Q: A lysine stands on one of the target's helices, close to valines, a phenylalanine and an aspartate. What protein is this, and what is set against it?

A: The target is a TerB family tellurite resistance protein from Flavobacteriaceae, possibly one domain of it, and its partner is a helical minibinder. Every structure and outcome here is a computed prediction, with no laboratory measurement behind it.

Q: These are the sequences, and all the mutations are in the binder.

Target: MDKIGLFSKELSNLYAIAKQVNHYFNGSDISFLSDKDQAILVDYVKFSCANEEQVSRSLRNLEINPGNTTDSIVQEMTENLQEISNQSGLNEEIKAMGYMMSLNRLISYHAANIHILDYYSHEL

Starting binder: MSKMTRKEVRQQAKKEALEEYLELKARKPEIKEEAKENGPSFEALVEAVLKASKNGRGMSKDLAAPIAELLIQDDDDDSFIDYLKE

Structure prediction before any mutation:
């Protein structure tokens, strides 16, 4: 595999990250979160929607077919968020706190994937 | 106090993004001109988008970067608008 092949694979993976994030926010109750934390979620989803389109355009312009690429790390992170939201018997403040800690890890992972590709694109 | 499901969060995000993007797209010449005054860099364009987006809730710097990229690419490409309307 060469540098272009690695870039194509990682760009396809970033597309998968954004798509999986956007799909995850298509159901279930987050009413345990404060209005402030819900606003953080809305802002993240706005970012992820814009990023999905940005990456989709990049893939199209480069004639890269992302195929059925999925990101297993995002899958596990979103499953963990779902598990937290479904927990019973937790104090709601503690539940919201744990949820937001895990959400920030997902946001950071998403952002790191963007930064790596941005840096690498300058070397091509 | 209004509470949202994950589905409502995504729908609200798409609605807000569509309104904000259409407003910025209509002002694209002004945003590009302001960015030129601060230097010909992507960072200057991102700051110009941030400045232009300060209606209501405002826009984070993280959101402004992909929006700036979408704005400068192709005026005829309505795919982001179509995506947000889904």
């Amino acid at each position: 595999m060469d540098k272009i092949g690695l870039f194509s694979k990682e760009l396809s993976n970033l597309y998968a990250i954004a798509k999986q994030v956007n799909h995850y926010f298509n159901g279930s109750d987050i009413s345990f979160l404060s209005d402030k934390d819900q606003a953080i979620l809305v802002d993240y989803v706005k970012f992820s929607c814009a990023n999905e389109e940005q990456v989709s355009r990049s893939l199209r312009n480069l004639e890269i077919n992302p195929g059925n690429t999925t990101d297993s790390i995002v899958q596990e992170m979103t499953e963990n968020l779902q598990e937290i939201s479904n927990q019973s018997g937790l104090n709601e403040e503690i539940k919201a706190m744990g949820y937001m800690m895990s959400l920030n890890r997902l946001i950071s992972y998403h952002a790191a994937n963007i930064h790596i590709l941005d840096y690498y694109s300058h070397e091509l | 106090m209004s509470k949202m499901t994950r589905k409502e969060v995504r729908q609200q995000a798409k609605k807000e993004a569509l309104e904000e993007y259409l407003e910025l797209k209509a002002r694209k010449p002004e945003i590009k001109e302001e960015a030129k005054e601060n230097g010909p860099s992507f960072e200057a364009l991102v700051e110009a988008v941030l400045k232009a987006s300060k209606n209501g809730r405002g826009m984070s710097k993280d959101l402004a970067a992909p929006i700036a990229e979408l704005l400068i690419q192709d005026d005829d490409d309505d795919s982001f608008i179509d995506y947000l309307k889904e």

Estimate whether Ala17 to Leu improves, impairs or maintains binding.

A: It likely improves it, and this design becomes the parent, the best so far and the base for further mutations. Ala17, on the binder's first helix, only grazes the target's Lys46, while leucine packs against it. A lysine has a long hydrocarbon stem, which probably suits the larger nonpolar neighbour.

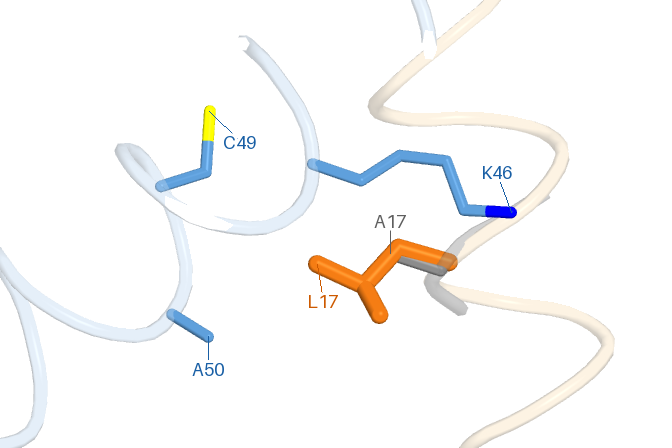
Ala17 to Leu beside target Lys46, Cys49 and Ala50, with the old side chain gray, the new one orange and target residues blue. Each close-up shows one of several predicted models, with close polar atoms joined by dashes; the text counts only contacts that most of the models share.

Q: Would Met4 to Phe, Ala13 to Leu, Glu16 to Gln and Leu17 to Arg together help or hurt?

A: They are predicted to hurt badly, leaving no reliable binding pose, so the parent stays. In the parent, Met4 pairs its backbone with target Ile30, Ala13 lies against target Val45 and Lys46, and Glu16 and Leu17 also meet that lysine. Removing Glu16's salt bridge while adding a positive charge nearby may be costly, but no mutation can be singled out.

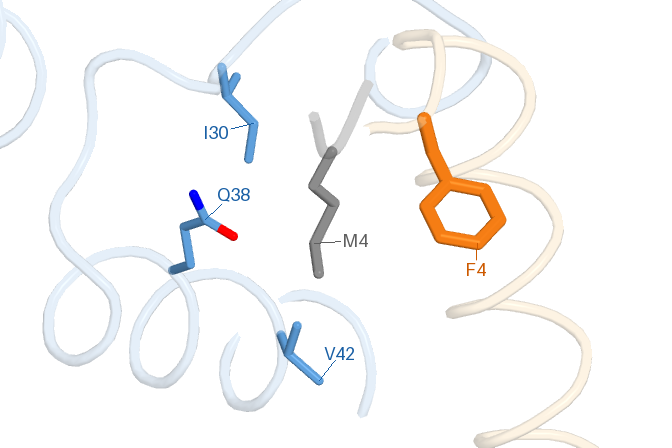
Met4 to Phe, laid onto the parent's pose, with target Ile30, Gln38 and Val42.

Q: Would Phe42 to Lys with Pro66 to Asn disrupt binding?

A: No, the pair is predicted to enhance it, and both are carried forward. Position 42, on the binder's second helix, has no consistent target contact before or after. On the third helix, Pro66 rests on target Ala50. Asparagine keeps that contact and hydrogen bonds to target Asn51 and the backbone of Phe47, while the binder's Leu17 shifts toward target Cys49 and Ala50. The new bonds are a plausible cause, though neither mutation appears alone.

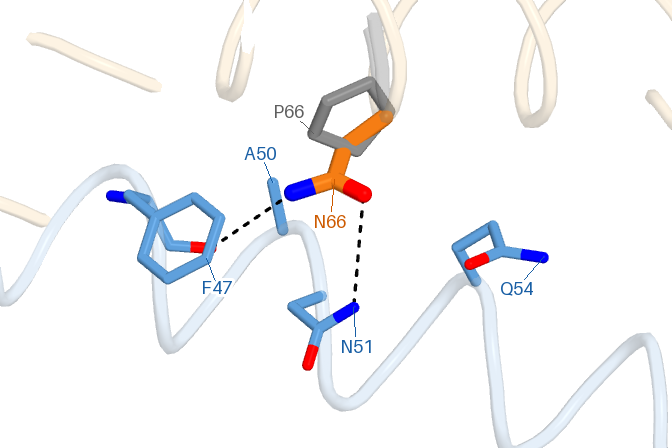
Pro66 to Asn, with target Phe47, Ala50, Asn51 and Gln54.

Q: Indicate whether Phe80 to Leu raises, lowers or preserves binding.

A: It lowers predicted binding, so Phe80 stays. Both side chains pack against target Glu53 from the binder's fourth helix. Elsewhere some contacts form, while the binder's Asn66 and Gln73 lose hydrogen bonds to target Phe47 and Ser58. The local contact does not explain the drop; perhaps the larger ring helps position the neighbouring helix.

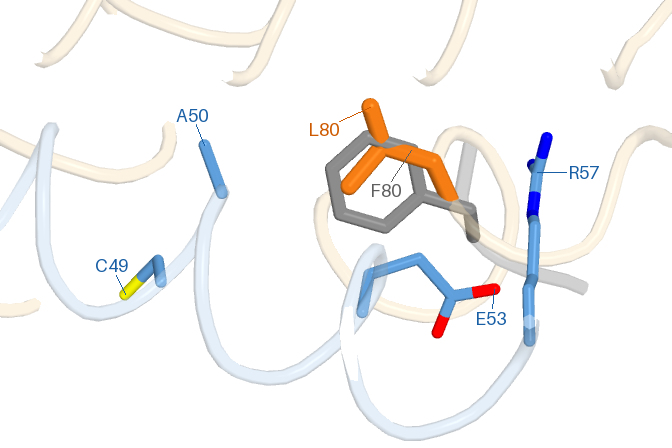
Phe80 to Leu, with target Cys49, Ala50, Glu53 and Arg57.

Q: How does Glu20 to Trp affect the thermodynamic favourability of binding?

A: It goes down sharply in the prediction, with no dependable pose, and the mutation is dropped. Glu20, on the first helix, forms a salt bridge with target Lys46. Tryptophan is bulky and uncharged, so the lost charge, the added size or both could be responsible.

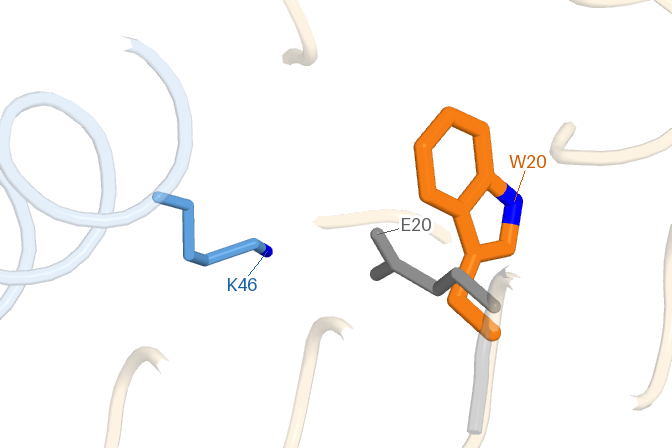
Glu20 to Trp, with target Lys46.

Q: Estimate what Glu16 to Arg with Arg57 to Glu does to binding.

A: It likely impairs it severely; no convincing complex forms, and the parent stands. Binder Glu16 pairs with target Lys46, and binder Arg57, in a loop, pairs with target Asp43. Each also sits near a like charge, so a swap could seem harmless. The result suggests that geometry matters as well as net charge, which is unchanged.

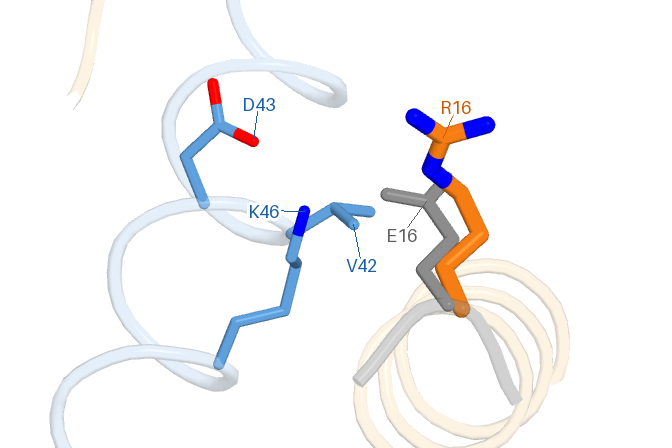
Glu16 to Arg, laid onto the parent's pose, with target Val42, Asp43 and Lys46.

Q: Would Met4 to Leu with Glu69 to Met help or hurt?

A: They are predicted to help greatly, giving a new parent. In the binder's N-terminal loop, Leu4 packs on target Gln38 as methionine does, but its backbone bonds to Gln38 in place of Ile30. Neighbouring Lys3 gains a hydrogen bond to the backbone of target Ser31. On the third helix, Met69 lies against target Gln54 as glutamate does. A better seated loop, or one less negative charge near target Glu53, might contribute, but these modest contact changes hardly explain so large a gain.

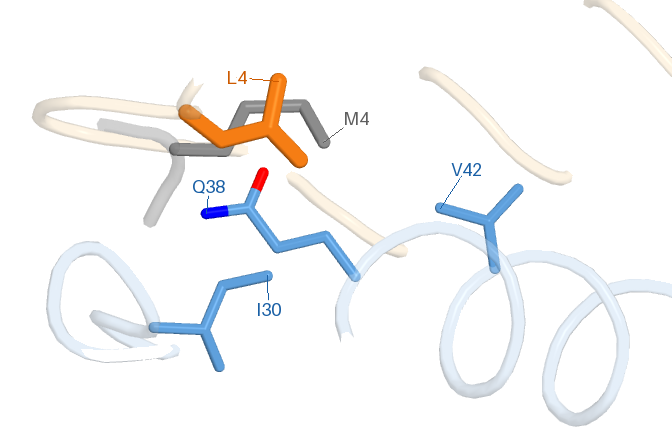
Met4 to Leu, with target Ile30, Gln38 and Val42.

Q: Would Lys7 to Asp, Ala13 to Pro, Asn55 to Ser and Arg57 to His disrupt binding?

A: Yes, predicted binding is heavily disrupted, with no settled pose, and the set is discarded. The binder's Lys7 and Asn55 only brush the target. Proline at 13 could distort the first helix where it meets target Val45 and Lys46, and the shorter, mostly neutral histidine would probably lose the salt bridge to target Asp43.

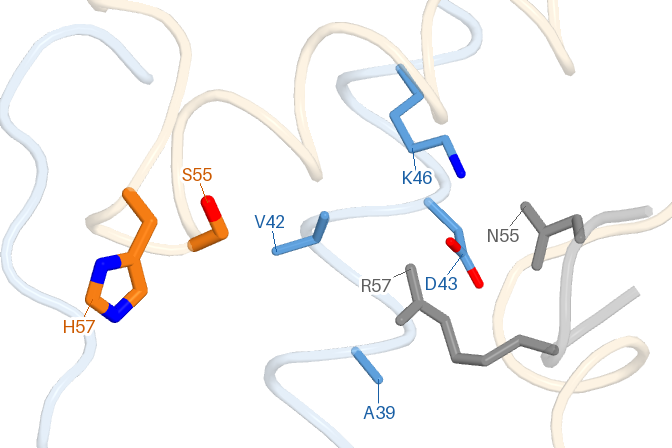
Arg57 to His and Asn55 to Ser, laid onto the parent's pose, with target Ala39, Val42, Asp43 and Lys46.

Q: Indicate whether Met1 to Phe, Val9 to Ile, Glu20 to Asp and Phe80 to Arg raise, lower or preserve binding.

A: They lower it steeply in the model, which finds no trustworthy pose, so nothing is kept. Binder Met1 makes little contact, but Val9 nestles against target Ile30, Leu41 and Val42, where extra bulk may not fit. Aspartate at 20 has less reach toward target Lys46, and arginine replaces the ring beside target Glu53. Their separate effects are unknown.

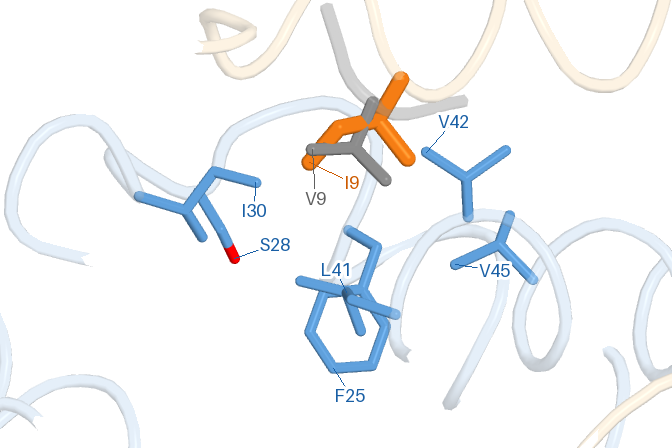
Val9 to Ile, with target Phe25, Ile30, Leu41, Val42 and Val45.

Q: How is the favourability of binding affected by Met1 to Arg, Lys3 to Asn, Leu17 to Gln and Asn66 to Ser?

A: It is predicted to fall a long way, with no clear pose, and the parent remains. There, binder Lys3 bonds to target Ser31, Leu17 covers target Cys49 and Ala50, and Asn66 bonds to target Asn51. A polar glutamine may suit Leu17's nonpolar patch poorly, though the other mutations could share the blame.

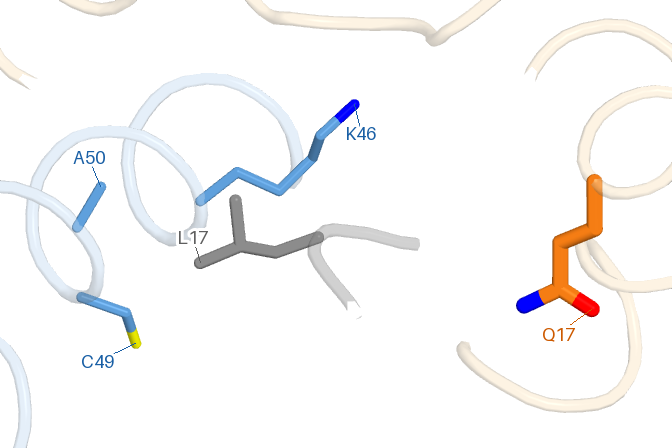
Leu17 to Gln, laid onto the parent's pose, with target Lys46, Cys49 and Ala50.

Q: Estimate whether Val9 to Leu with Asn66 to Arg improves, impairs or maintains binding.

A: It likely impairs it greatly. The model cannot place the binder reliably, and both are dropped. Each mutation enlarges a side chain that already touches the target, Val9 at target Ile30, Leu41 and Val42, and Asn66 at target Ala50 and Asn51. Crowding at either spot is plausible.

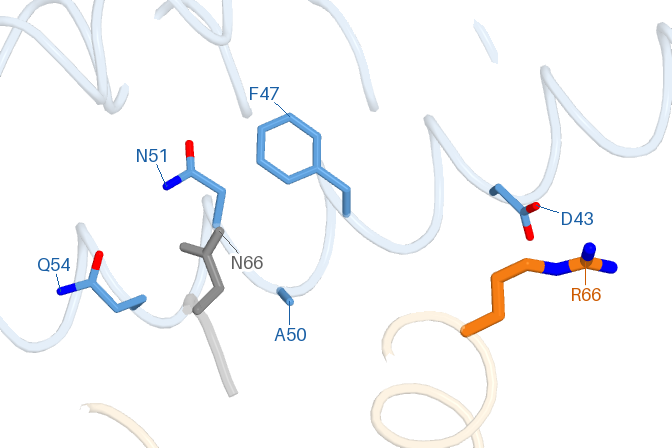
Asn66 to Arg, laid onto the parent's pose, with target Phe47, Ala50, Asn51 and Gln54.

Q: Would Ser2 to Gly, Arg10 to Lys, Asn55 to Ser and Asn66 to Val help or hurt?

A: They help, by prediction, and all enter the parent. Where Ser2 hardly touches, Gly2 forms backbone hydrogen bonds with target Ser31 and Leu33, perhaps through glycine's flexibility. Lys10 keeps arginine's contacts, adds packing on target Asn22 and Val45, and hydrogen bonds to target Asn26. Val66 gives up the bond to target Asn51 but extends its packing to target Phe47 and Gln54. Position 55 stays marginal, and the credit cannot be divided.

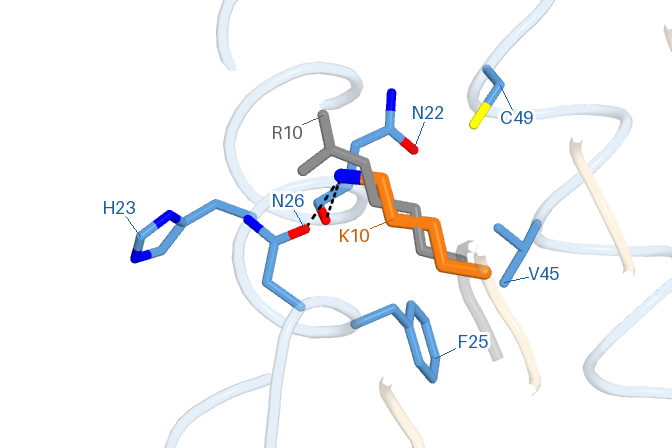
Arg10 to Lys, with target Asn22, Phe25, Asn26 and Val45.

Q: Would Thr5 to Ser with Val66 to Pro disrupt binding?

A: Yes, predicted binding weakens, though a pose survives, and the parent is kept. Either residue at binder position 5 only skims the target loop around Ser28. Pro66 retains target Ala50 and Gln54 but loses Phe47 and Asn51, so valine seems to cover this patch better. The binder's Gly2 and Lys3 also lose backbone hydrogen bonds, so the cost may lie in either region.

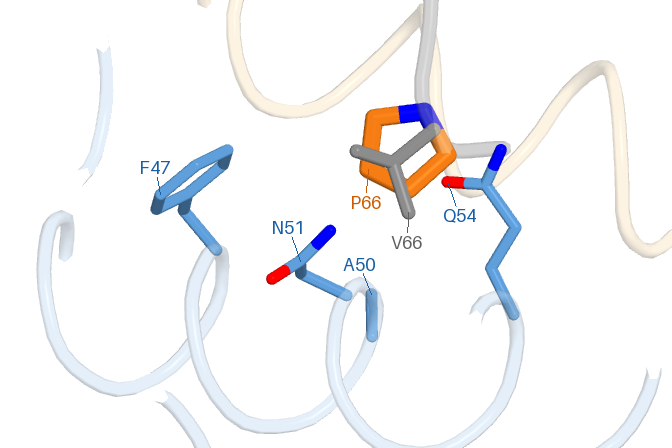
Val66 to Pro, with target Phe47, Ala50, Asn51 and Gln54.

Q: Indicate what Arg6 to Tyr, Leu17 to Ala, Gln73 to Tyr and Phe80 to Leu do to binding.

A: They lower predicted binding drastically, leaving no credible pose, and none is retained. Binder Arg6 hydrogen bonds to target Tyr24, Gly27, Ser28 and Gln82, a network tyrosine is unlikely to reproduce. Binder Gln73 bonds to target Ser58. Ala17 and Leu80 are each less favoured in earlier comparisons, so several losses may add up.

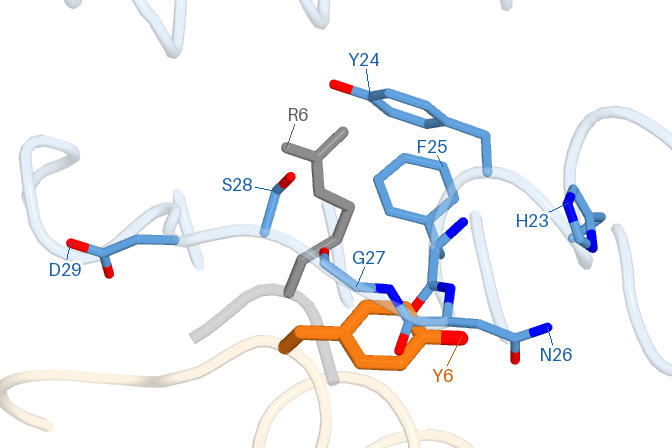
Arg6 to Tyr, laid onto the parent's pose, with target Tyr24, Phe25, Gly27 and Ser28.

Q: How does the favourability of binding respond to Leu4 to Glu with Val66 to Phe?

A: It drops markedly in the prediction, with no well-defined pose, so the parent holds. Glutamate puts a charge where Leu4 packs on target Gln38, not far from target Asp35. Phenylalanine may be too large for Val66's place over target Ala50. Either could be responsible.

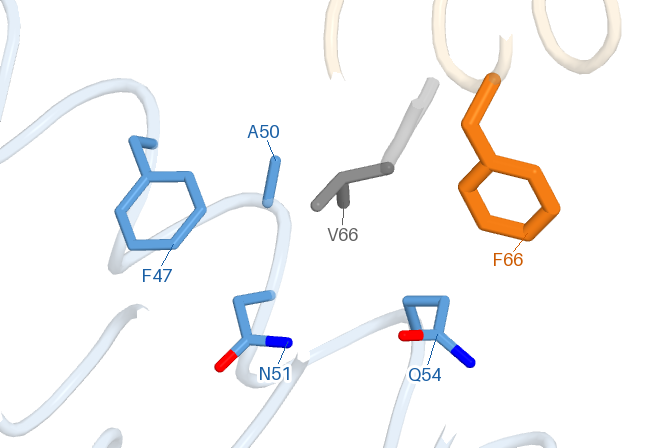
Val66 to Phe, laid onto the parent's pose, with target Phe47, Ala50, Asn51 and Gln54.

Q: Estimate whether Leu63 to Tyr improves, impairs or maintains binding.

A: It likely maintains it, and the parent keeps leucine. On the third helix, Leu63 packs on target Lys46. Tyrosine also reaches target Phe47, but the binder's Asp62 loses its packing there and Leu17 loses contact with Lys46. Gains and losses appear to cancel.

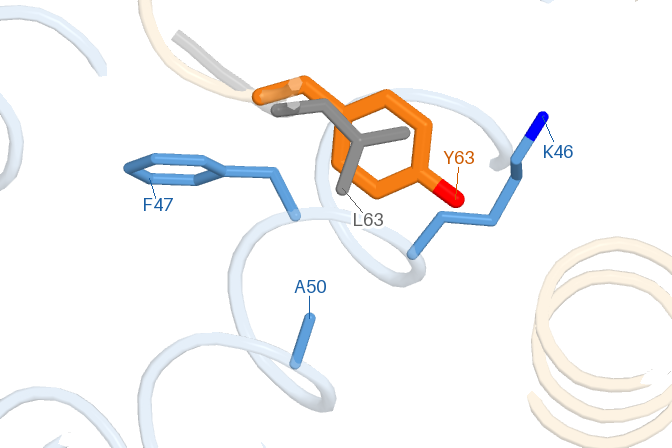
Leu63 to Tyr, with target Lys46, Phe47 and Ala50.

Q: Which design is best overall?

A: The one that gains Gly2, Lys10, Ser55 and Val66 on top of Leu4, Leu17, Lys42 and Met69. It is predicted to bind far better than the starting design, with a confidently modelled interface in which binder Lys42 now forms a salt bridge with target Asp118.

Its sequence: MGKLTRKEVKQQAKKELLEEYLELKARKPEIKEEAKENGPSKEALVEAVLKASKSGRGMSKDLAAVIAMLLIQDDDDDSFIDYLKE

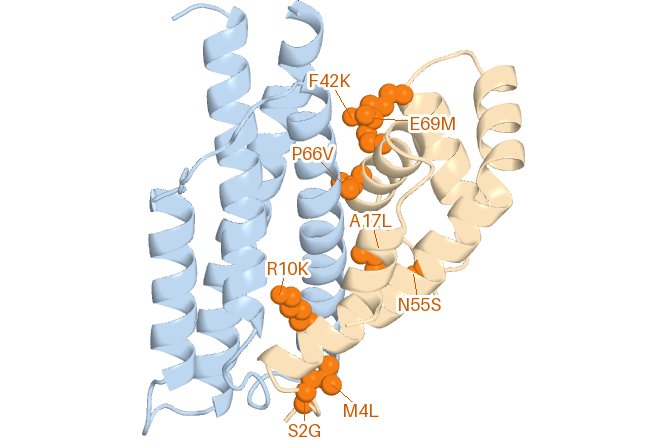
The whole final complex, with the target pale blue, the binder pale orange and side chains that differ from the start as orange spheres.

Q: What does this target want from a binder?

A: The predictions favour surrounding target Lys46 with glutamates at binder positions 16 and 20 and leucine at 17, while binder Arg57 pairs with target Asp43. Binder Arg6 and the N-terminal backbone hold the target loop from Gly27 to Leu33, with Lys10 bonding beside it. Compact nonpolar residues at 9, 13 and 66 fit against the target's helical face, and Phe80 is preferred to leucine. Leu4 and Met69 are favoured as a pair, while position 63 accepts leucine or tyrosine.

The predictions argue against tryptophan at 20 and against swapping the charges at 16 and 57. They also caution against bulkier residues at 9, 13 or 66, polar ones at 17 and replacing Arg6, although that evidence comes only from designs with several mutations.